The target is a phage tail assembly protein from a Pseudomonadota bacterium, possibly just one domain of it.

Target sequence: MSKVSFTLPNGLEIGSEVHKEVELRDITAGDIIEANEKSREVFLTPQGPVLMCPTDKVVRNMLCRIITKLGSLKMPLSPAEFNKLSAADFDFLAEKYIEMREKSNLDALGRDNQPL

Starting binder sequence: SPEEREIKRLYTHIMLILWFAGEQYKELRNILQFLYYRGELMEMSVEEFRELLRRYVEDEQIFEEIMEHFEEFKEAVRRLRRSQ

Backbone model:
Amino acid sequence: MSKVSFTLPNGLEIGSEVHKEVELRDITAGDIIEANEKSREVFLTPQGPVLMCPTDKVVRNMLCRIITKLGSLKMPLSPAEFNKLSAADFDFLAEKYIEMREKSNLDALGRDNQPL
Amino acid sequence: SPEEREIKRLYTHIMLILWFAGEQYKELRNILQFLYYRGELMEMSVEEFRELLRRYVEDEQIFEEIMEHFEEFKEAVRRLRRSQ
Repeated sequence: MSKVSFTLPNGLEIGSEVHKEVELRDITAGDIIEANEKSREVFLTPQGPVLMCPTDKVVRNMLCRIITKLGSLKMPLSPAEFNKLSAADFDFLAEKYIEMREKSNLDALGRDNQPL
Repeated sequence: SPEEREIKRLYTHIMLILWFAGEQYKELRNILQFLYYRGELMEMSVEEFRELLRRYVEDEQIFEEIMEHFEEFKEAVRRLRRSQ
């Protein structure tokens, strides 16, 4: 594959540098599995413990795997580095991720299944 | 507009939930994508959406999380239309 490239609205500031240029690689089944496995948490509810994956955590763990460039930072991003992104940057990344998934889904199914 | 960005953000979050929940939700994802990009999801009532969602989602925690986001989605749509 083709890579997806874009510029973050705010960027990640480390030292005197602001890193804005992002590249994403294609997603594999392994990426999905590992992101989910890393993200599972036990939540205590009135009905007892429940095992679930918080969506923001799964998204972060997936993006940490598939971001191949963020400015000049050494890859991969750690969760700690990722967590320093602004909320606007996180939302922007999430939107780009969904767009990539939606594009790939249309290609796999052909255009007669996704008329938009 | 801030409301348009919020609407897209809420759609995005619903889709994230479904993408990470698993491939059993593929048909629902396709339906929601279709409705959203045609502008039809913005016109769907909360009750219509609940009925649609119940046909595809039996996991109660996923169901409730998505419903919460859709209620916020509809509120953002209402704000957008009143501010016009």

All structures and changes in binding described here were computed with a predictive model, not measured.

The first mutant changed histidine 13 to arginine in the binder's first helix, where the histidine had rested against the target's Thr55. It was predicted to boost binding and became the running best. Arg13 formed a salt bridge with the target's Asp56, probably because its long, positively charged side chain could reach an acid that histidine had left unpaired.

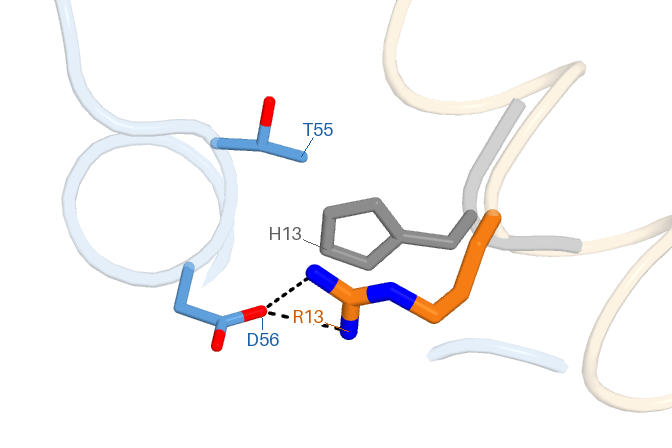
Histidine 13 to arginine beside Thr55 and Asp56, with the old side chain in gray, the new one in orange and the target's residues in blue. Each close-up shows one of several predicted models, with close polar atoms joined by dashes; the discussion ignores those that don't recur across predictions.

With Arg13 in place, the next substitution was glutamine 33 to asparagine, in the binder's second helix. The glutamine had lain against the target's Glu102 and hydrogen-bonded to its backbone and to Asn105. This mutant ranked far worse, and the model could not place it on the target with confidence. Asparagine keeps the amide but is one carbon shorter, so it may have been unable to span the gap.

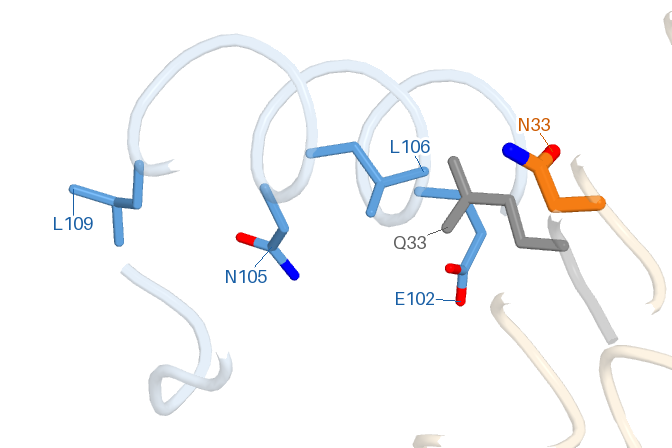
Glutamine 33 to asparagine, with the target's Glu102, Asn105, Leu106 and Leu109.

Phenylalanine 20 to leucine altered a first-helix residue that sat in a hydrophobic patch formed by the target's Val58, Val59, Met62 and Tyr97. The calculation disfavored it. Leu20 touched only Thr55 and Val58 of the target, although the binder's Phe34 picked up a contact with the target's Pro115. Leucine is also nonpolar, but it seemed too small to cover the patch.

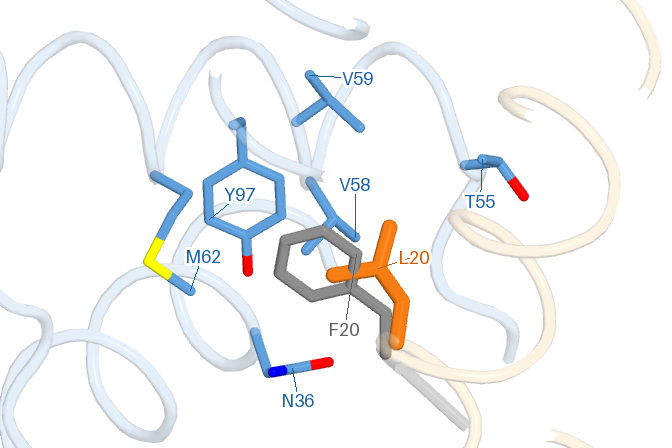
Phenylalanine 20 to leucine, with target residues including Thr55, Val58, Val59, Met62 and Tyr97.

The same ring, nestled among the target's valines, Met62 and Tyr97, was replaced in the mutant phenylalanine 20 to glutamate. This was expected to be a much weaker binder, and no reliable complex emerged. Burying a carboxylate among nonpolar groups strips it of water with little in return, which probably added to the cost of losing the ring.

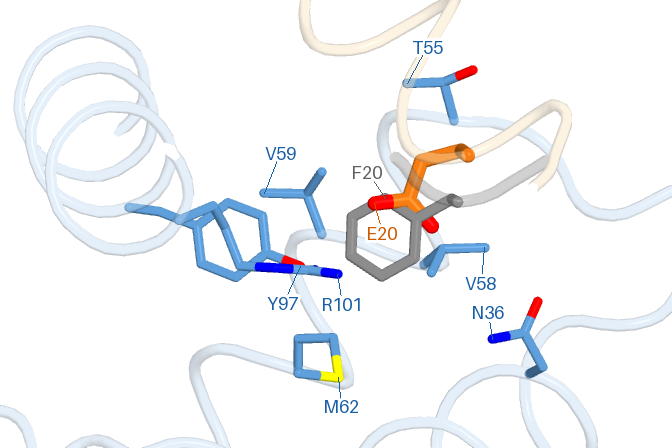
Phenylalanine 20 to glutamate, with target residues including Val58, Val59, Met62, Tyr97 and Arg101.

Asparagine 30 to tryptophan, in the binder's second helix, replaced a side chain that hydrogen-bonded to the target's Asn105. By the model, the mutant was far less likely to bind. Its position on the target was uncertain, so the contacts offered no explanation, though the bulky indole may simply have lacked room.

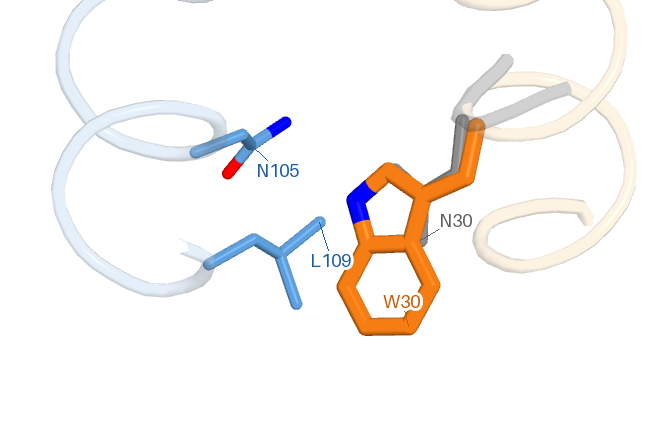
Asparagine 30 to tryptophan, near the target's Asn105 and Leu109.

Farther along that helix came tyrosine 37 to arginine. The tyrosine had leaned on the target's Glu102 and made a hydrogen bond to it. The mutant ranked about level with the running best and was not kept. Arg37 only grazed the target's Leu106 and formed no salt bridge with Glu102, suggesting that the tyrosine's contacts were dispensable and that a nearby opposite charge does not guarantee a pairing.

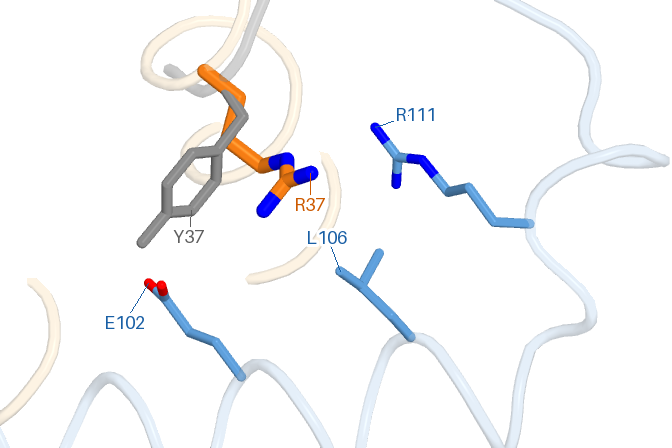
Tyrosine 37 to arginine, with the target's Glu102, Leu106 and Arg111.

Arginine 13 to isoleucine exchanged the binder's salt-bridge partner for the target's Asp56. The substitution was predicted to diminish binding sharply, and it left no trustworthy docked structure. A short, branched hydrocarbon has nothing to offer an aspartate, so the result fitted a preference here for a polar, ideally positive, side chain.

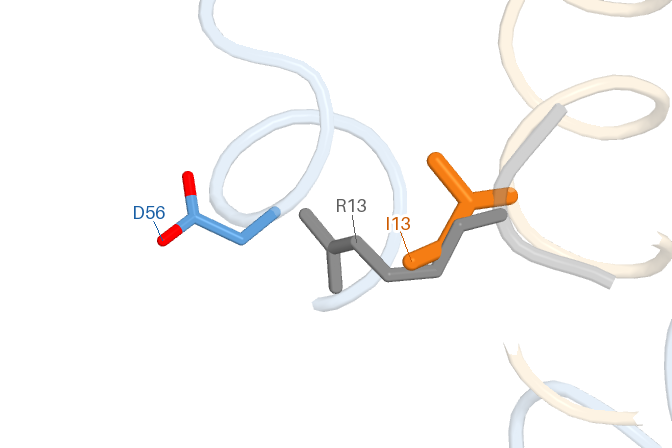
Arginine 13 to isoleucine, beside the target's Asp56.

Tyrosine 37 to glutamate again replaced the binder ring that packed against and hydrogen-bonded to the target's Glu102. This mutant ranked worse. Glu37 lay close to Glu102, setting negative charge against negative charge. Since arginine had been tolerated, repulsion was a likelier cause than the loss of tyrosine itself.

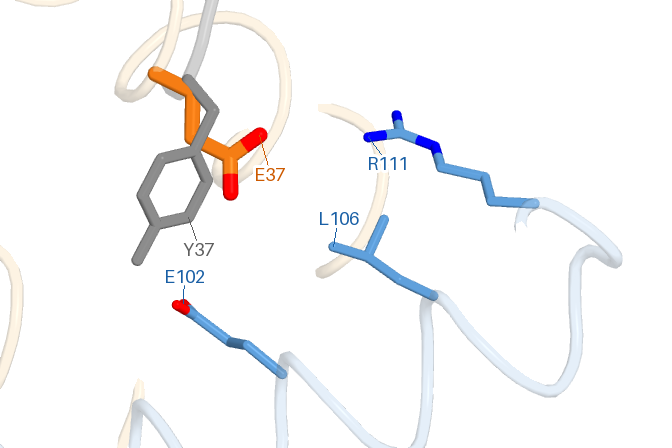
Tyrosine 37 to glutamate, with the target's Glu102, Leu106 and Arg111.

In the middle of the binder's first helix, leucine 16 to phenylalanine changed a residue tucked against the target's Val59, Tyr97 and Ile98. The calculation strongly disfavored the mutant and settled on no convincing arrangement of the two proteins. Both side chains are hydrophobic, so shape was the probable obstacle: a space suited to leucine may not admit a larger, rigid ring.

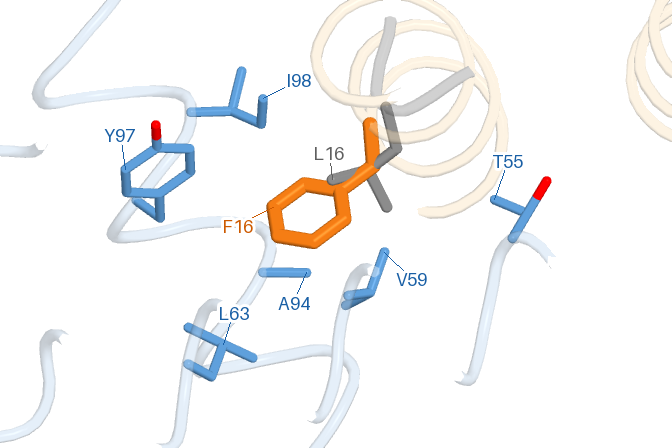
Leucine 16 to phenylalanine, with target residues including Val59, Leu63, Ala94, Tyr97 and Ile98.

Glutamine 33 to methionine replaced the binder amide that lay along the target's Glu102 and hydrogen-bonded to its backbone and to Asn105. The mutant was expected to be a much stronger binder, and it became the running best, now carrying Arg13 and Met33. The methionine packed against Glu102 and Leu106 of the target, and the binder's Phe34 also gained a contact with Leu106. Taken with the asparagine result, this suggested that reach and nonpolar surface mattered more here than an amide.

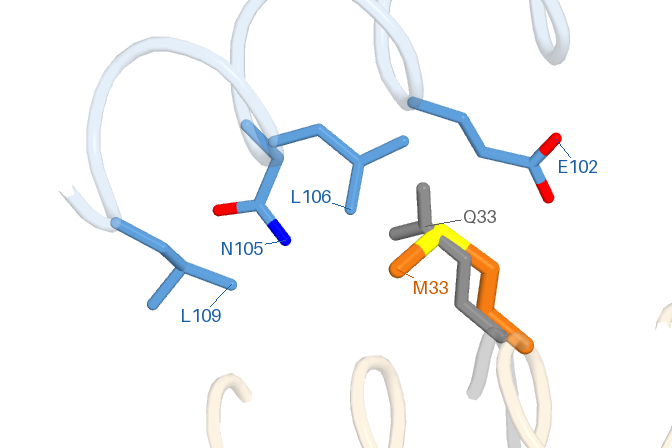
Glutamine 33 to methionine, with the target's Glu102, Asn105, Leu106 and Leu109.

In the binder's fourth helix, glutamate 65 to serine shortened a side chain that only brushed the target's Thr55. Predicted binding was essentially unchanged, and the running best stayed as it was. Ser65 made no lasting contact with the target, consistent with a peripheral position that had contributed little.

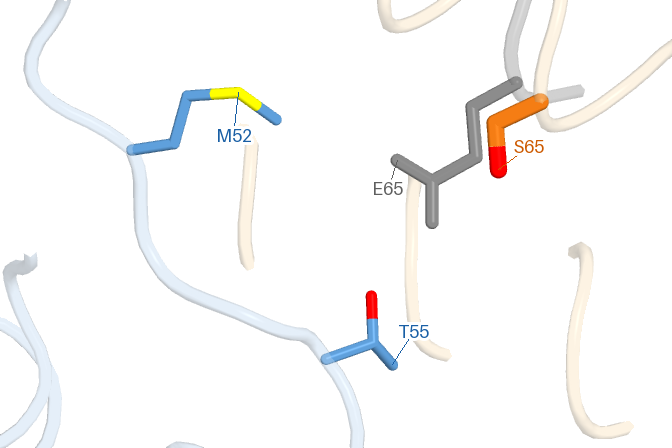
Glutamate 65 to serine, near the target's Met52 and Thr55.

Isoleucine 17 to glutamate changed a first-helix residue that packed against the target's Thr55. The model judged this mutant far less likely to bind. Glu17 still lay against Thr55 and even added a hydrogen bond to it. That bond probably could not repay the cost of partly burying a charge where a hydrocarbon had been.

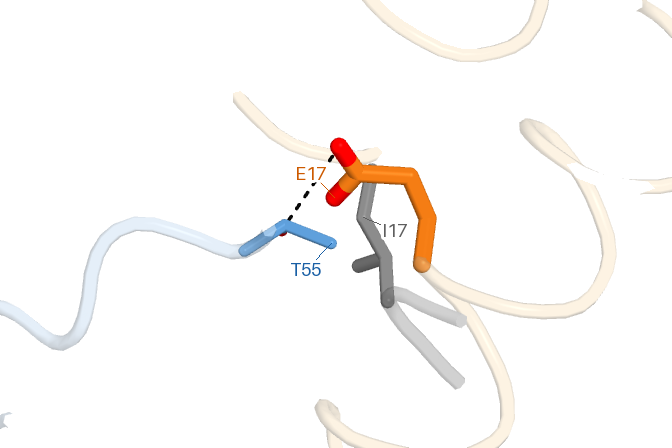
Isoleucine 17 to glutamate, beside the target's Thr55.

Tyrosine 11 to phenylalanine removed a single hydroxyl from the binder's first helix. The tyrosine had hydrogen-bonded to the target's Glu102 and rested against it. The mutant ranked far worse. Phe11 had no stable contact with the target, and the binder shifted. Its Lys8 switched salt bridges from the target's Glu99 to Glu95, its Asn30 lost Asn105, and its Phe34 lost Leu106, while its Arg13 and Trp19 newly touched the target's Phe90 and Tyr97, respectively. The hydroxyl therefore appeared to help hold the whole interface in register.

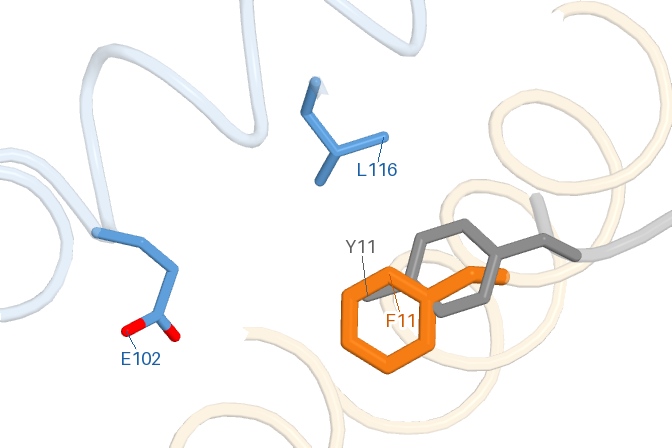
Tyrosine 11 to phenylalanine, with the target's Glu102 and Leu116.

Tryptophan 19 to glutamate replaced a large first-helix ring that lay across the target's Ile98, Arg101 and Asn105. The calculation favored it, and Glu19 joined Arg13 and Met33 in the running best. The glutamate formed a salt bridge with the target's Arg101 and a hydrogen bond with its Tyr97, packing against both. These well-matched partners apparently outweighed two side effects: the binder's Asn30 lost its bond to Asn105, and the binder's Arg29 came near the like-charged Arg101.

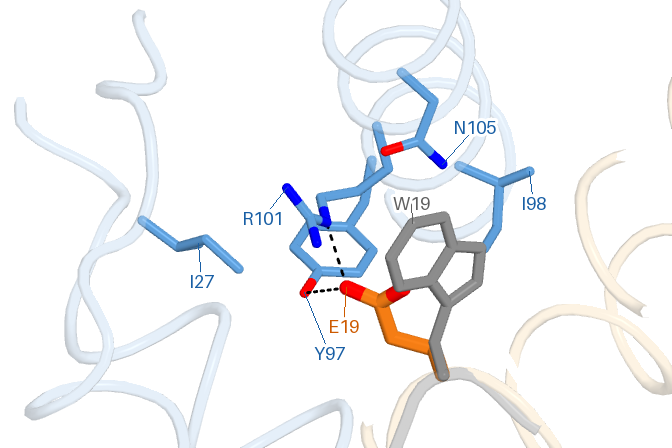
Tryptophan 19 to glutamate, with target residues including Tyr97, Ile98, Arg101 and Asn105.

Glutamate 19 to aspartate then shortened the binder acid that engaged the target's Tyr97 and Arg101. The mutant was expected to bind about as well, so Glu19 was retained. Asp19 preserved the same interactions, and the binder's Glu23 gained a salt bridge with Arg101. The carboxylate seemed to matter more than the length of the chain carrying it.

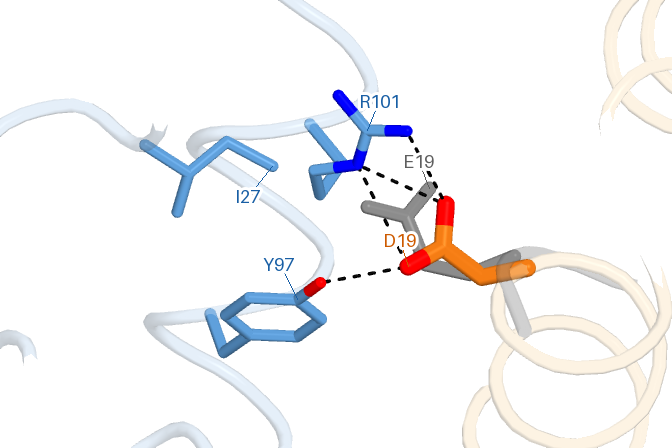
Glutamate 19 to aspartate, with the target's Ile27, Tyr97 and Arg101.

Isoleucine 31 to methionine involved a second-helix residue with no persistent contact with the target. The calculation was indifferent to it, and it was not carried forward. Met31 also stayed out of the interface, which probably explained the small effect, although the binder's Tyr11 no longer packed against the target's Glu102.

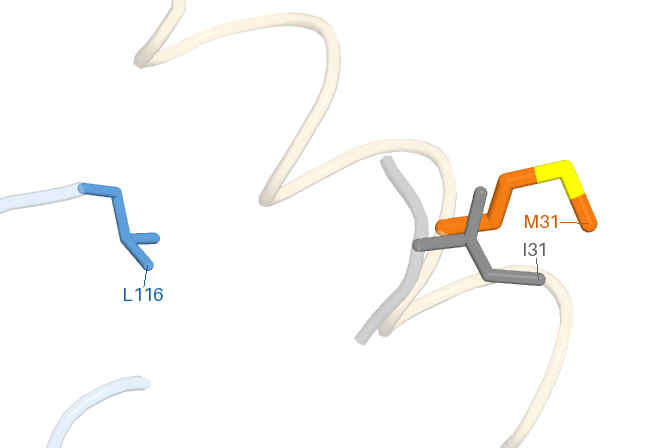
Isoleucine 31 to methionine, shown with the target's Leu116.

Near the start of the binder's first helix came lysine 8 to arginine. The lysine had rested on the target's Glu95 and formed a salt bridge with Glu99. This mutant ranked about the same and was set aside. Arg8 reproduced both interactions, while the binder's Tyr11 again lost its packing against the target's Glu102. Either long, positive side chain appeared to serve.

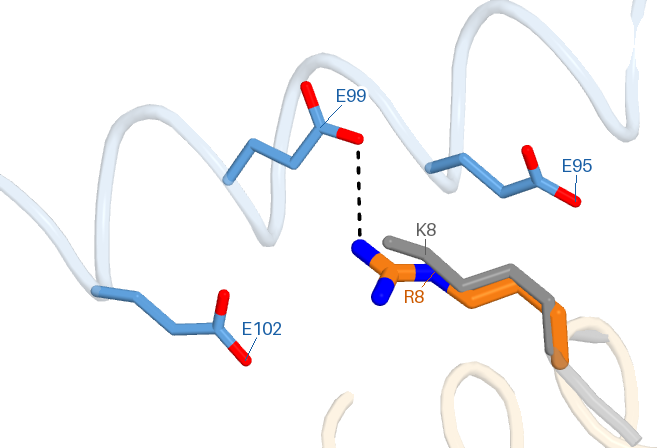
Lysine 8 to arginine, with the target's Glu95, Glu99 and Glu102.

Phenylalanine 20 to threonine returned to the binder ring that covered the target's Val58, Val59, Met62 and Tyr97. It was predicted to diminish binding. Thr20 reached only Val58. As with leucine, a smaller side chain left much of the patch uncovered, which pointed to a need for a broad nonpolar surface.

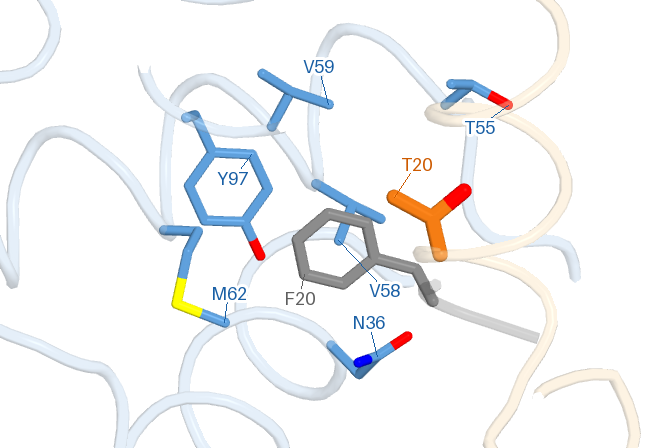
Phenylalanine 20 to threonine, with target residues including Val58, Val59, Met62 and Tyr97.

Isoleucine 17 to aspartate revisited the binder side chain lying against the target's Thr55. The mutant was expected to be a weaker binder. Asp17 hydrogen-bonded to Thr55 but no longer packed against it. Both acids tried here thus gained a hydrogen bond and still lost ground, probably because the site suited a nonpolar group. The contacts did not explain why aspartate cost less than glutamate.

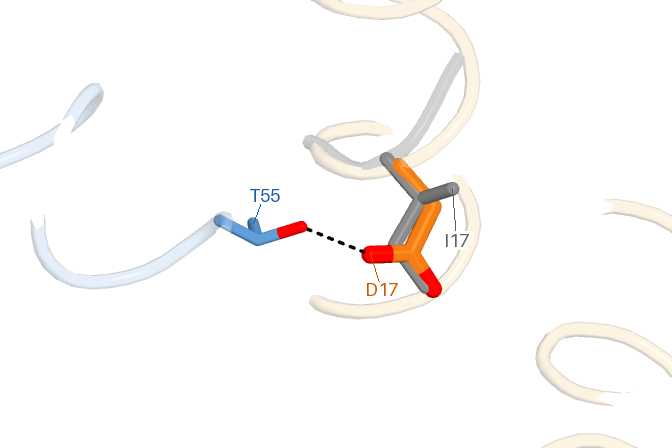
Isoleucine 17 to aspartate, beside the target's Thr55.

The best design overall combined histidine 13 to arginine, glutamine 33 to methionine and tryptophan 19 to glutamate. It ranked far better than the starting binder, and its interface was predicted with confidence.

Final binder sequence: SPEEREIKRLYTRIMLILEFAGEQYKELRNILMFLYYRGELMEMSVEEFRELLRRYVEDEQIFEEIMEHFEEFKEAVRRLRRSQ

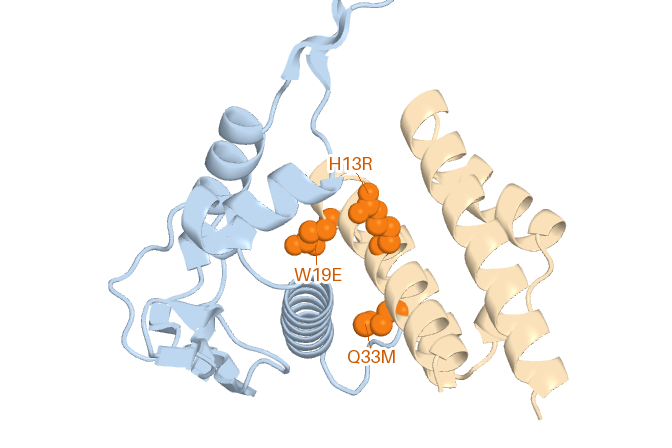
The whole final complex, with the target in pale blue, the binder in pale orange and the side chains that differ from the start as orange spheres.

The predictions favored a binder whose first helix laid closely fitted nonpolar side chains on the target. Binder position 20 did best with phenylalanine over the target's Val58, Val59, Met62 and Tyr97, position 16 with leucine against Val59, Tyr97 and Ile98, and position 17 with isoleucine against Thr55. The binder's Thr12 and Met15 also packed on the target's Ile98 but were never varied. On the second helix, position 33 favored a long, nonpolar methionine reaching the target's Leu106.

Around this core, the model favored polar groups with specific partners: arginine at binder position 13 for the target's Asp56, either acid at 19 for Arg101 and Tyr97, lysine or arginine at 8 for Glu99, and the tyrosine hydroxyl at 11 for Glu102. Binder positions 31 and 65 tolerated the substitutions tried, and 37 accepted arginine. By these predictions, the things to avoid in the binder were smaller side chains at 20, a shorter amide at 33, bulky rings at 16 or 30, isoleucine at 13, loss of the hydroxyl at 11, and acids at 17, 20 or 37, where the target offered either a snug packing surface or a negative charge of its own.